Engineer: The target is a putative iron-siderophore ABC transporter ATP-binding protein from Tissierellia, possibly just one domain.

Target sequence: MNHLDEPLNNLDMKHSVEIMKTLRRLVDELGKTVGLVVHDINFASCYSDYVVILNNGRIAKEGGVDEIINKEILEDIYKIEFNIQDIKNNRICVYY

Starting 80-residue minibinder: PQFAILANEDDDEESEEEREEEIEKVLKQIIEKSKGKATIIIIIAQEGDEELAERAVSRLYKFFKLIGIEDAIVLRLPNN

Computed backbone of the complex, before any changes:
Amino acid sequence: MNHLDEPLNNLDMKHSVEIMKTLRRLVDELGKTVGLVVHDINFASCYSDYVVILNNGRIAKEGGVDEIINKEILEDIYKIEFNIQDIKNNRICVYY
Amino acid sequence: PQFAILANEDDDEESEEEREEEIEKVLKQIIEKSKGKATIIIIIAQEGDEELAERAVSRLYKFFKLIGIEDAIVLRLPNN
């Protein structure tokens, strides 16, 4: 129950999720266009309309999120096994 | 020689600039495909590509201003 024992990374995660939700509303409700860089594929899977994947300094793949967040495509790019699950209407990429 | 010195220092920067330009070209195509609709474009970057991707996002902002999209937002999430 003591929040002072949590690392600063927990605060960054909370703010990151709140920012992404706010950006989604700005696009959906206020008609803004948003470009951003993330490291976590699940932010792209859950919040984007279009995805660009960089690998080794080059564009590996780009396209609409539903096209790109695909088991076969991601396994071809990253060379590891992916399992993609639908949880509460979010497409979650599991690769551990 | 002035140009030769800039070329040596610019070789690494020009190489990254060429990669940034490729990313910017793809982002432009995505924006054109969106037909002016509001959209979120996310660049997924691995270790070693973060600075390249961030500079390309900054160039995207300049591109938005060039083509008249004044309400665009460009940013990087602070995480690992």

Where is the site?

Analyst: Binder strand 39–45 pairs between two target strands, V34–V38 and Y50–L54, while a second binder strand runs along target T33–V37. The structures are computed, and each change's effect is inferred from those predictions rather than measured.

Engineer: Round one tries T39D, I42V and L60R. T39 hydrogen-bonds to target D49, I42 packs against target L36, V38, A44 and S48, and L60 grazes target G35. What happens?

Analyst: The set is predicted to be neutral, so the start remains the working design. Valine keeps isoleucine's contacts, and D39 loses the side-chain bond but retains its backbone pairing.

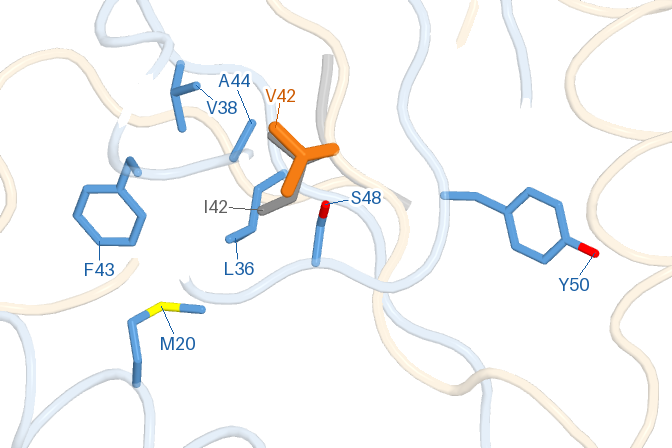
I42V near target L36, V38 and A44, with the old side chain gray, the new one orange and target residues blue. Dashes in these pictures mark polar contacts in a single prediction; the description keeps to bonds found in a majority of the models.

Engineer: What about R19H, I42Y and V74L? Unlike the enclosed I42, R19 and V74 only brush the target, at G57 and G35.

Analyst: Predicted affinity falls, and no reliable binding arrangement emerges. Tyrosine may be too large for the space at 42, though it isn't tested alone.

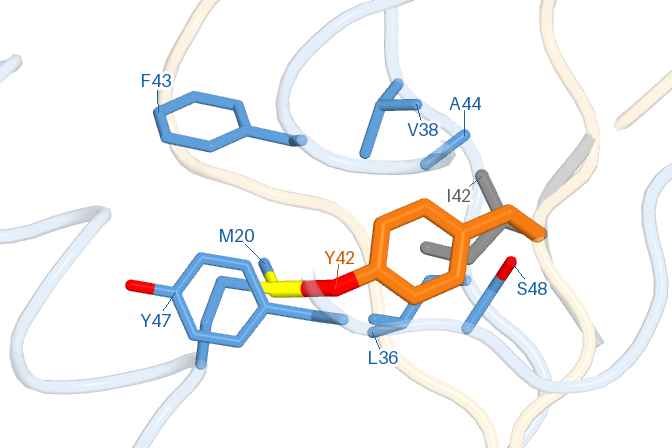
I42Y with target L36, V38 and F43.

Engineer: Next come I41L, I42T and L77M. I41 pairs with target V34 and L36, I42 fills its pocket, and L77 touches target I19, M20, L36, V38 and F43.

Analyst: These are predicted to be beneficial and enter the working design. T42 keeps most of the packing and hydrogen-bonds to target S48, L41 reaches target Y50, and M77 meets target S16, M20 and V38. Threonine plausibly suits a greasy pocket with one polar partner, but the credit is shared.

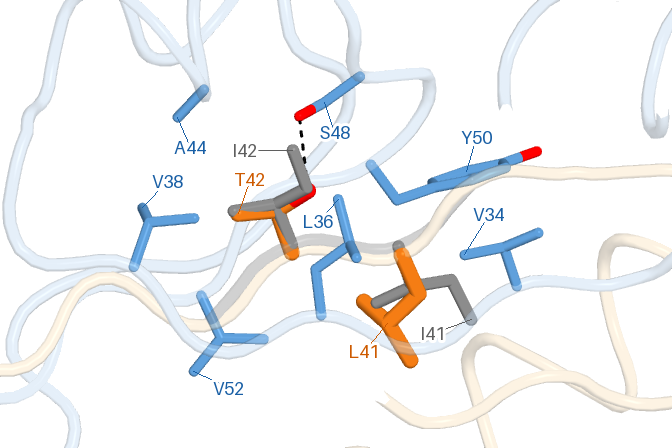
I42T and I41L among target L36, S48 and Y50.

Engineer: And I43M, D71F and N80L? I43 rests on target L54, D71 forms a salt bridge with target K32, and N80 lies loosely near target S16.

Analyst: They are predicted to be harmful. L80 gains packing on target M20 and F43, but M43 shifts to target V37 and V52, and the salt bridge disappears. A flexible methionine may fit the central strand less well.

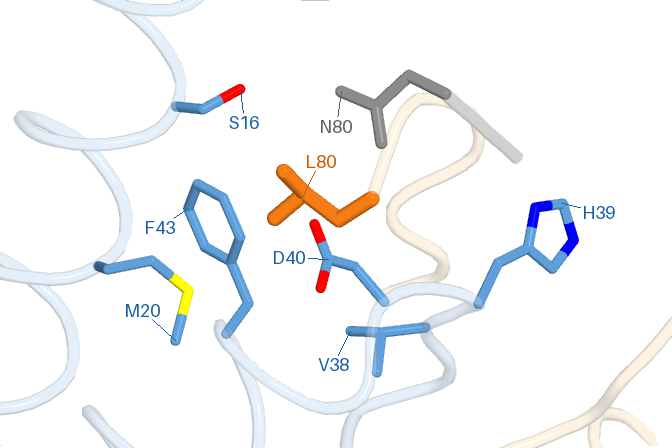
N80L near target M20 and F43, with the old binder laid onto the new pose.

Engineer: Round five pairs R19Q with I44V. R19 sits against like-charged target R58, and I44 contacts target I41, A44, V51 and I53.

Analyst: Predicted affinity holds steady, and neither is kept. Q19 hydrogen-bonds to the backbone of target G57, while V44 packs against target V38, I41 and I53. The like-charge contact apparently costs little.

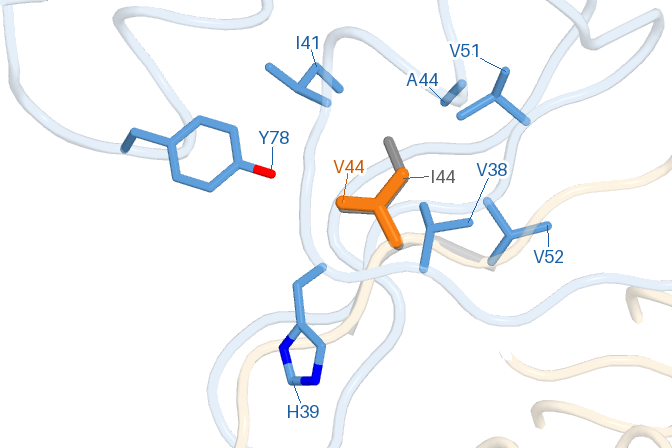
I44V beside target V38 and I41.

Engineer: How do I23S, I43L and A45R fare? I23 covers target L54 and I59, I43 also meets target L54, and A45 bonds through its backbone to target V38 and H39.

Analyst: Predicted affinity drops. S23 hardly reaches the target, L43 moves to target V37 and V52, and R45 loses the bond to target H39. Uncovering the hydrophobic patch around target L54 may contribute.

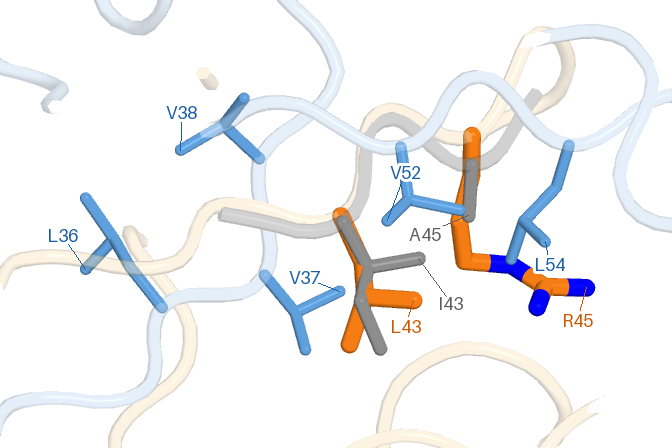
I43L and A45R near target V37, V52 and L54.

Engineer: Then T42Y and I44L, where T42 bonds to target S48 and I44 nestles against target I41 and I53?

Analyst: The pair is predicted to be strongly deleterious, leaving the binder's placement uncertain. Both designs with tyrosine at 42 behave this way, suggesting crowding, although leucine may add to it.

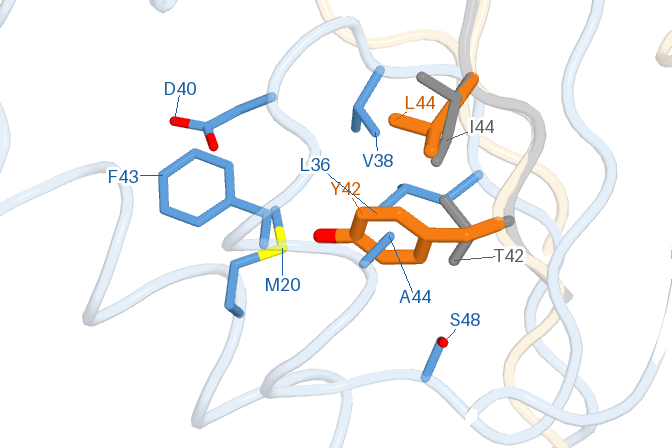
T42Y and I44L with target L36, V38 and A44.

Engineer: Round eight brings I43A and A45N. Both old residues pair with target V38, and I43 also pairs with target L36 and leans on target L54.

Analyst: Predicted affinity falls sharply. Both new residues make only glancing contact, and their backbone pairing is gone. Alanine favors strands less than isoleucine does, which could loosen this segment.

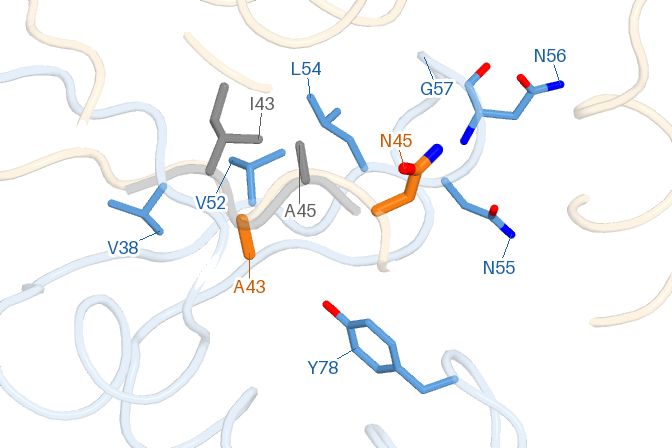
I43A and A45N near target V38 and L54, with the old binder laid onto the new pose.

Engineer: What of I40L, I44V and L75M? I40 touches target L23, R24, V27, V34, L36 and S48, I44 sits by target I53, and L75 meets target L8 and L36.

Analyst: They are predicted to be harmless, with no gain to carry forward. L40 loses target V34 and L36, M75 picks up target I19 and L23, and V44 still meets target I53. All three stay hydrophobic and paired, which probably explains the tolerance.

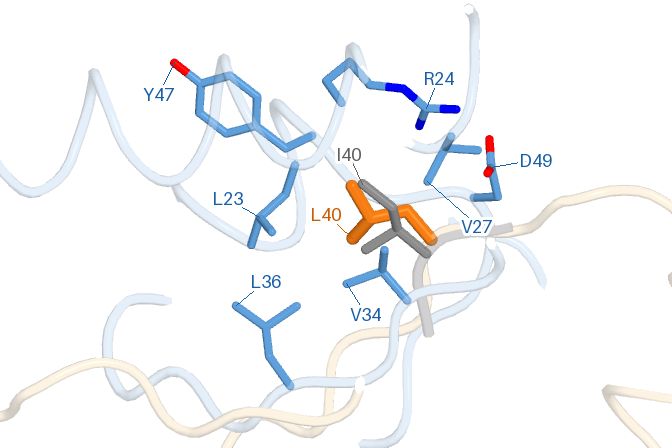
I40L among target L23, V27 and V34.

Engineer: Now I40L, in that same pocket, joins L27M and E70Q. L27 skims target V52, and E70 skims target N2.

Analyst: This combination is predicted to be deleterious. L40 packs as in round nine, M27 remains marginal, and Q70 has no stable partner. The contacts offer no clear explanation.

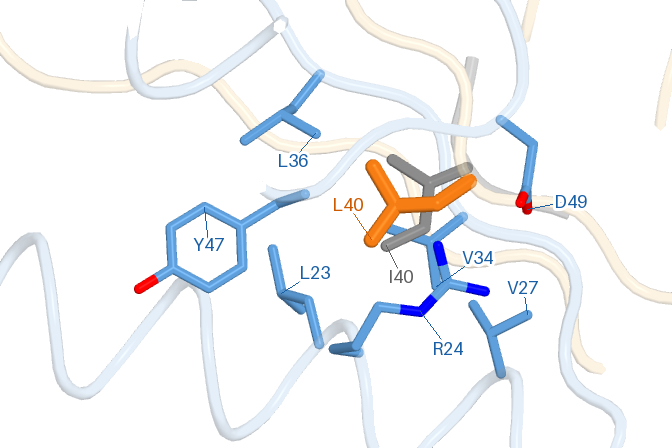
I40L beside target R24, V27 and L36.

Engineer: Round eleven has A38P, I44V and F64Y. A38 contacts target V27 and G31, I44 contacts target I41 and I53 among others, and F64 lies on target T33.

Analyst: Predicted affinity rises, and the working design takes all three. P38 sits against target G31 and K32, V44 adds target V38, and Y64 stays on target T33. Since I44V appeared in two neutral rounds, a stiffer loop from proline or the tyrosine hydroxyl may matter more.

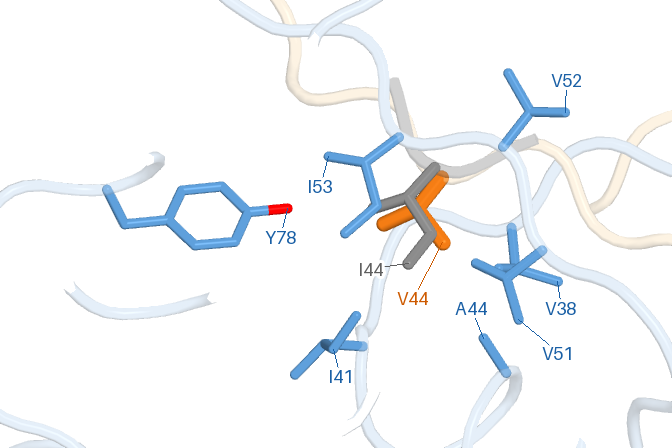
I44V among target V38, I41 and I53.

Engineer: And L41V, A45Y and N79R? L41 packs against target Y50 and V51, while A45 and N79 both meet target H39.

Analyst: There is little predicted change in affinity, so they are dropped. V41 keeps target Y50, R79 keeps target H39, and Y45 spreads over target V37, V38 and H39. Position 45 seems to have room for a ring.

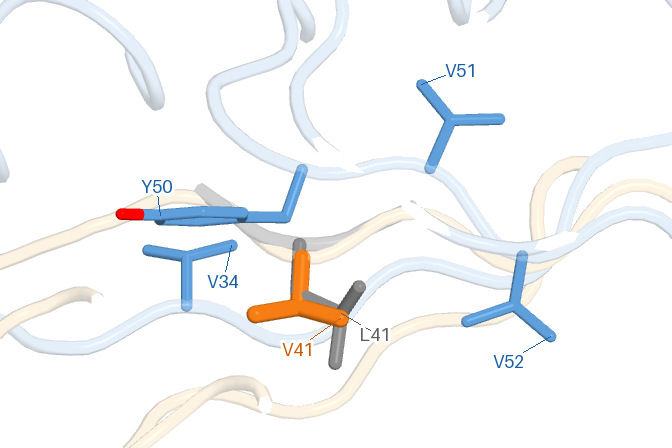
L41V near target Y50 and V51.

Engineer: Next are E22N, K33F and D49L. E22 touches target I59, K33 lies on target Y50, and binder D49 hydrogen-bonds to the backbone of target N55, N56 and G57.

Analyst: They are predicted to be very harmful. F33 gains packing, but N22 nearly loses contact and L49 makes none of those hydrogen bonds. A loop presenting its backbone probably prefers a polar partner.

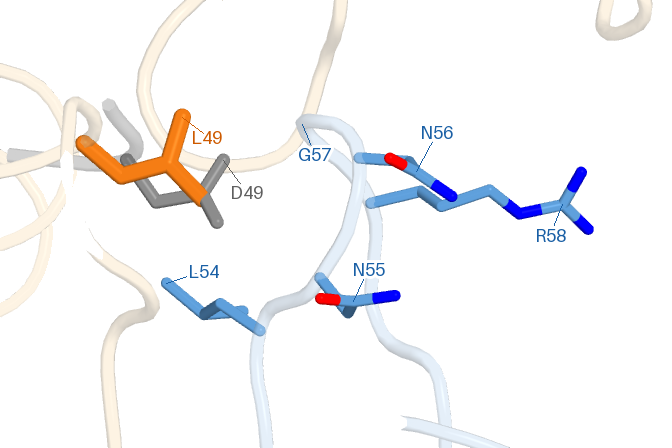
D49L beside target N55, N56 and G57.

Engineer: What follows from I73N, M77Y and N79Y? I73 packs on target V34, M77 on target S16, I19 and L36, and N79 on target H39.

Analyst: Affinity is predicted to fall. N73 keeps only backbone bonds, Y77 turns toward target V37 and H39, and Y79 merely brushes target N9. Both binder L75 and position 77 lose pairing with target V37, suggesting the second strand frays.

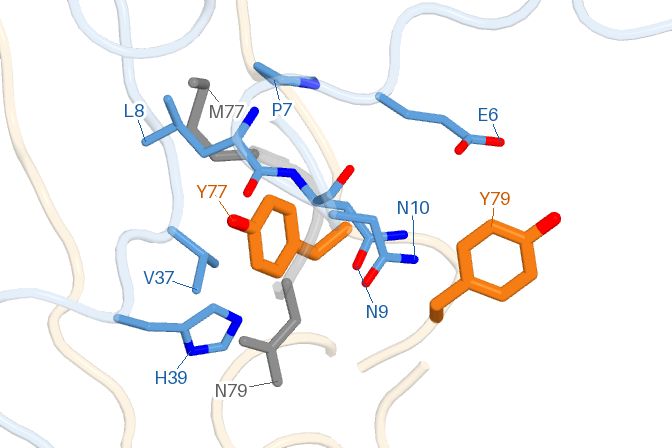
M77Y and N79Y near target N9, V37 and H39, with the old binder laid onto the new pose.

Engineer: Round fifteen tries S34L and E47N. S34 touches target Y50, and E47 has no lasting contact.

Analyst: The pair is predicted to be helpful and joins the working design. L34 rests on target Y50, binder K33's side chain now hydrogen-bonds to it, and N47 grazes target H39. Leucine may cover the ring better and favor the helix, though neither substitution is isolated.

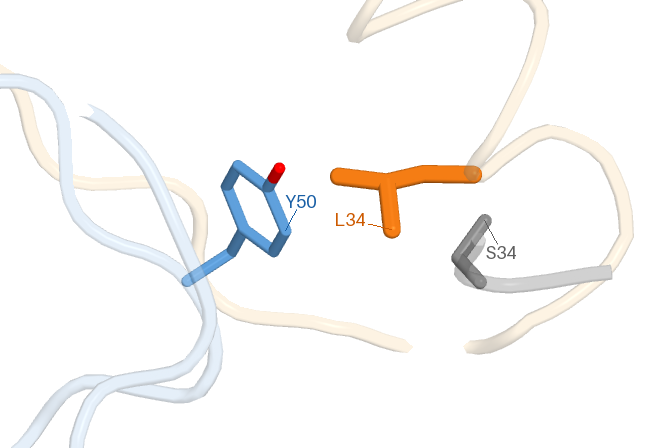
S34L against target Y50.

Engineer: How about A45V, D71P and N79V? A45 and N79 adjoin target H39, and D71 bridges to target K32.

Analyst: The predicted effect is neutral, and the working design stands. Both valines pack against target H39, while P71 loses contact. The salt bridge looks dispensable, so its loss probably doesn't explain round four.

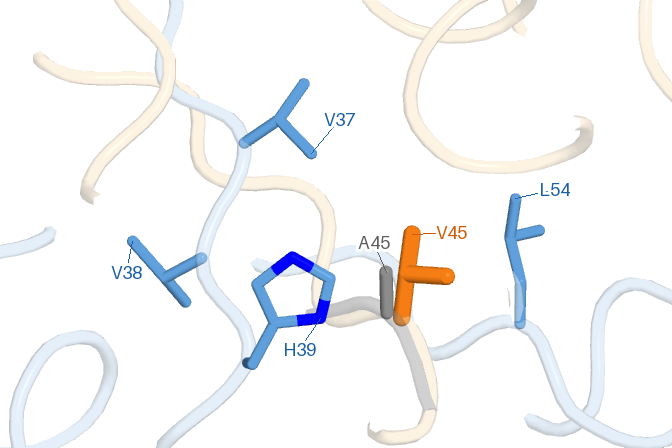
A45V beside target V38 and H39.

Engineer: And A45T, A53V and D71E? A45 pairs with target V38, A53 skims target V37 and H39, and D71 has its salt bridge.

Analyst: Predicted affinity barely moves, so none is retained. T45 adds a hydrogen bond to the backbone of target V38, while V53 and E71 make only faint contact. These positions seem tolerant.

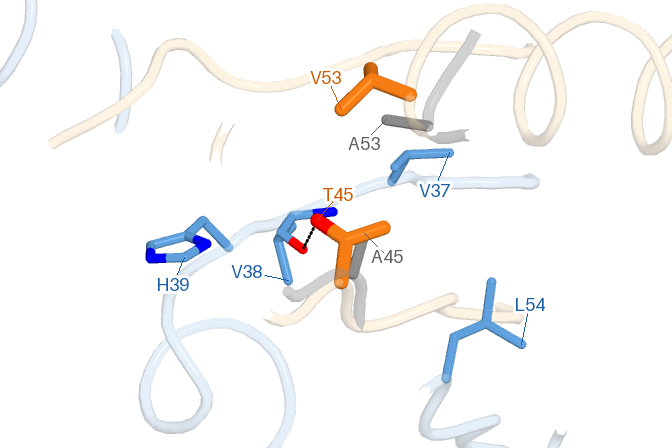
A45T and A53V near target V37, V38 and H39.

Engineer: Then L34F, V74E and N79I? L34 covers target Y50, V74 grazes target G35, and N79 touches target H39.

Analyst: Predicted affinity plunges. F34 stays on target Y50, E74 finds no partner, I79 shifts to target V38, and binder Q46 loses its bond to target N55. A charge at 74 might unsettle the binder's strand, but the contacts don't establish that.

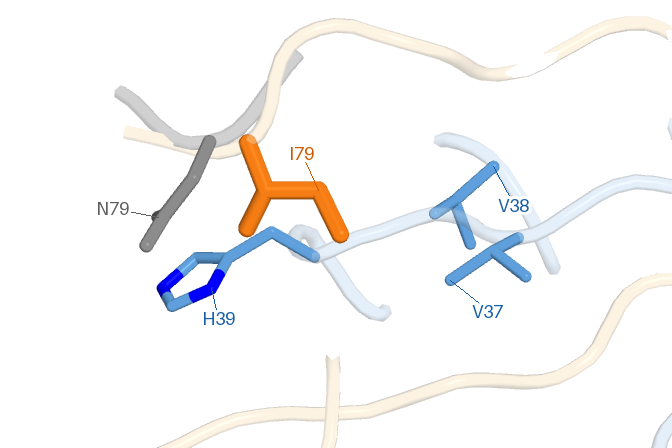
N79I near target V38 and H39.

Engineer: What about E14D, V57I and P78N? E14 forms a salt bridge with target R58, V57 meets target V37, and P78 packs against target L8, N9 and L11.

Analyst: They are predicted to be harmful. I57 keeps its contact, but the shorter D14 loses the bridge and N78 leaves that target loop. Either loss could matter.

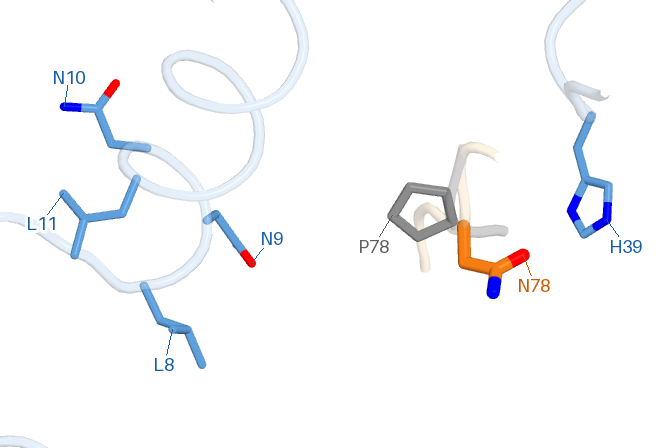
P78N with target L8, N9 and L11.

Engineer: Which design comes out best?

Analyst: The one from round fifteen, carrying S34L, A38P, I41L, I42T, I44V, E47N, F64Y and L77M. Its predicted affinity is far above the start's, and its interface is modelled with confidence.

Final sequence: PQFAILANEDDDEESEEEREEEIEKVLKQIIEKLKGKPTILTIVAQNGDEELAERAVSRLYKFYKLIGIEDAIVLRMPNN

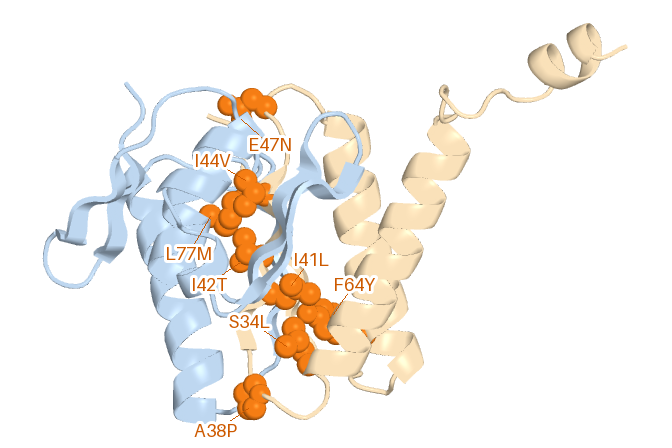
The final complex, target pale blue and binder pale orange, with side chains that differ from the start as orange spheres.

Engineer: What does this target want from a binder?

Analyst: The predictions favor intact backbone pairing along binder 39–45 and 73–77. On the binder, they favor aliphatic side chains at 40, 41 and 44, isoleucine at 43, and a compact residue at 42, where threonine can reach target S48. Hydrophobic residues at 23, 34, 73, 75 and 77 cover the surrounding surface. The best design also has prolines at 38 and 78, tyrosine at 64, and aspartate at 49 near the target's N55–G57 loop. Binder positions 45, 71 and 79 accept several replacements.

The predictions most clearly disfavor tyrosine at 42. Alanine at 43, leucine at 49, glutamate at 74 and tyrosine at 77 also look risky, though each is seen only alongside other substitutions.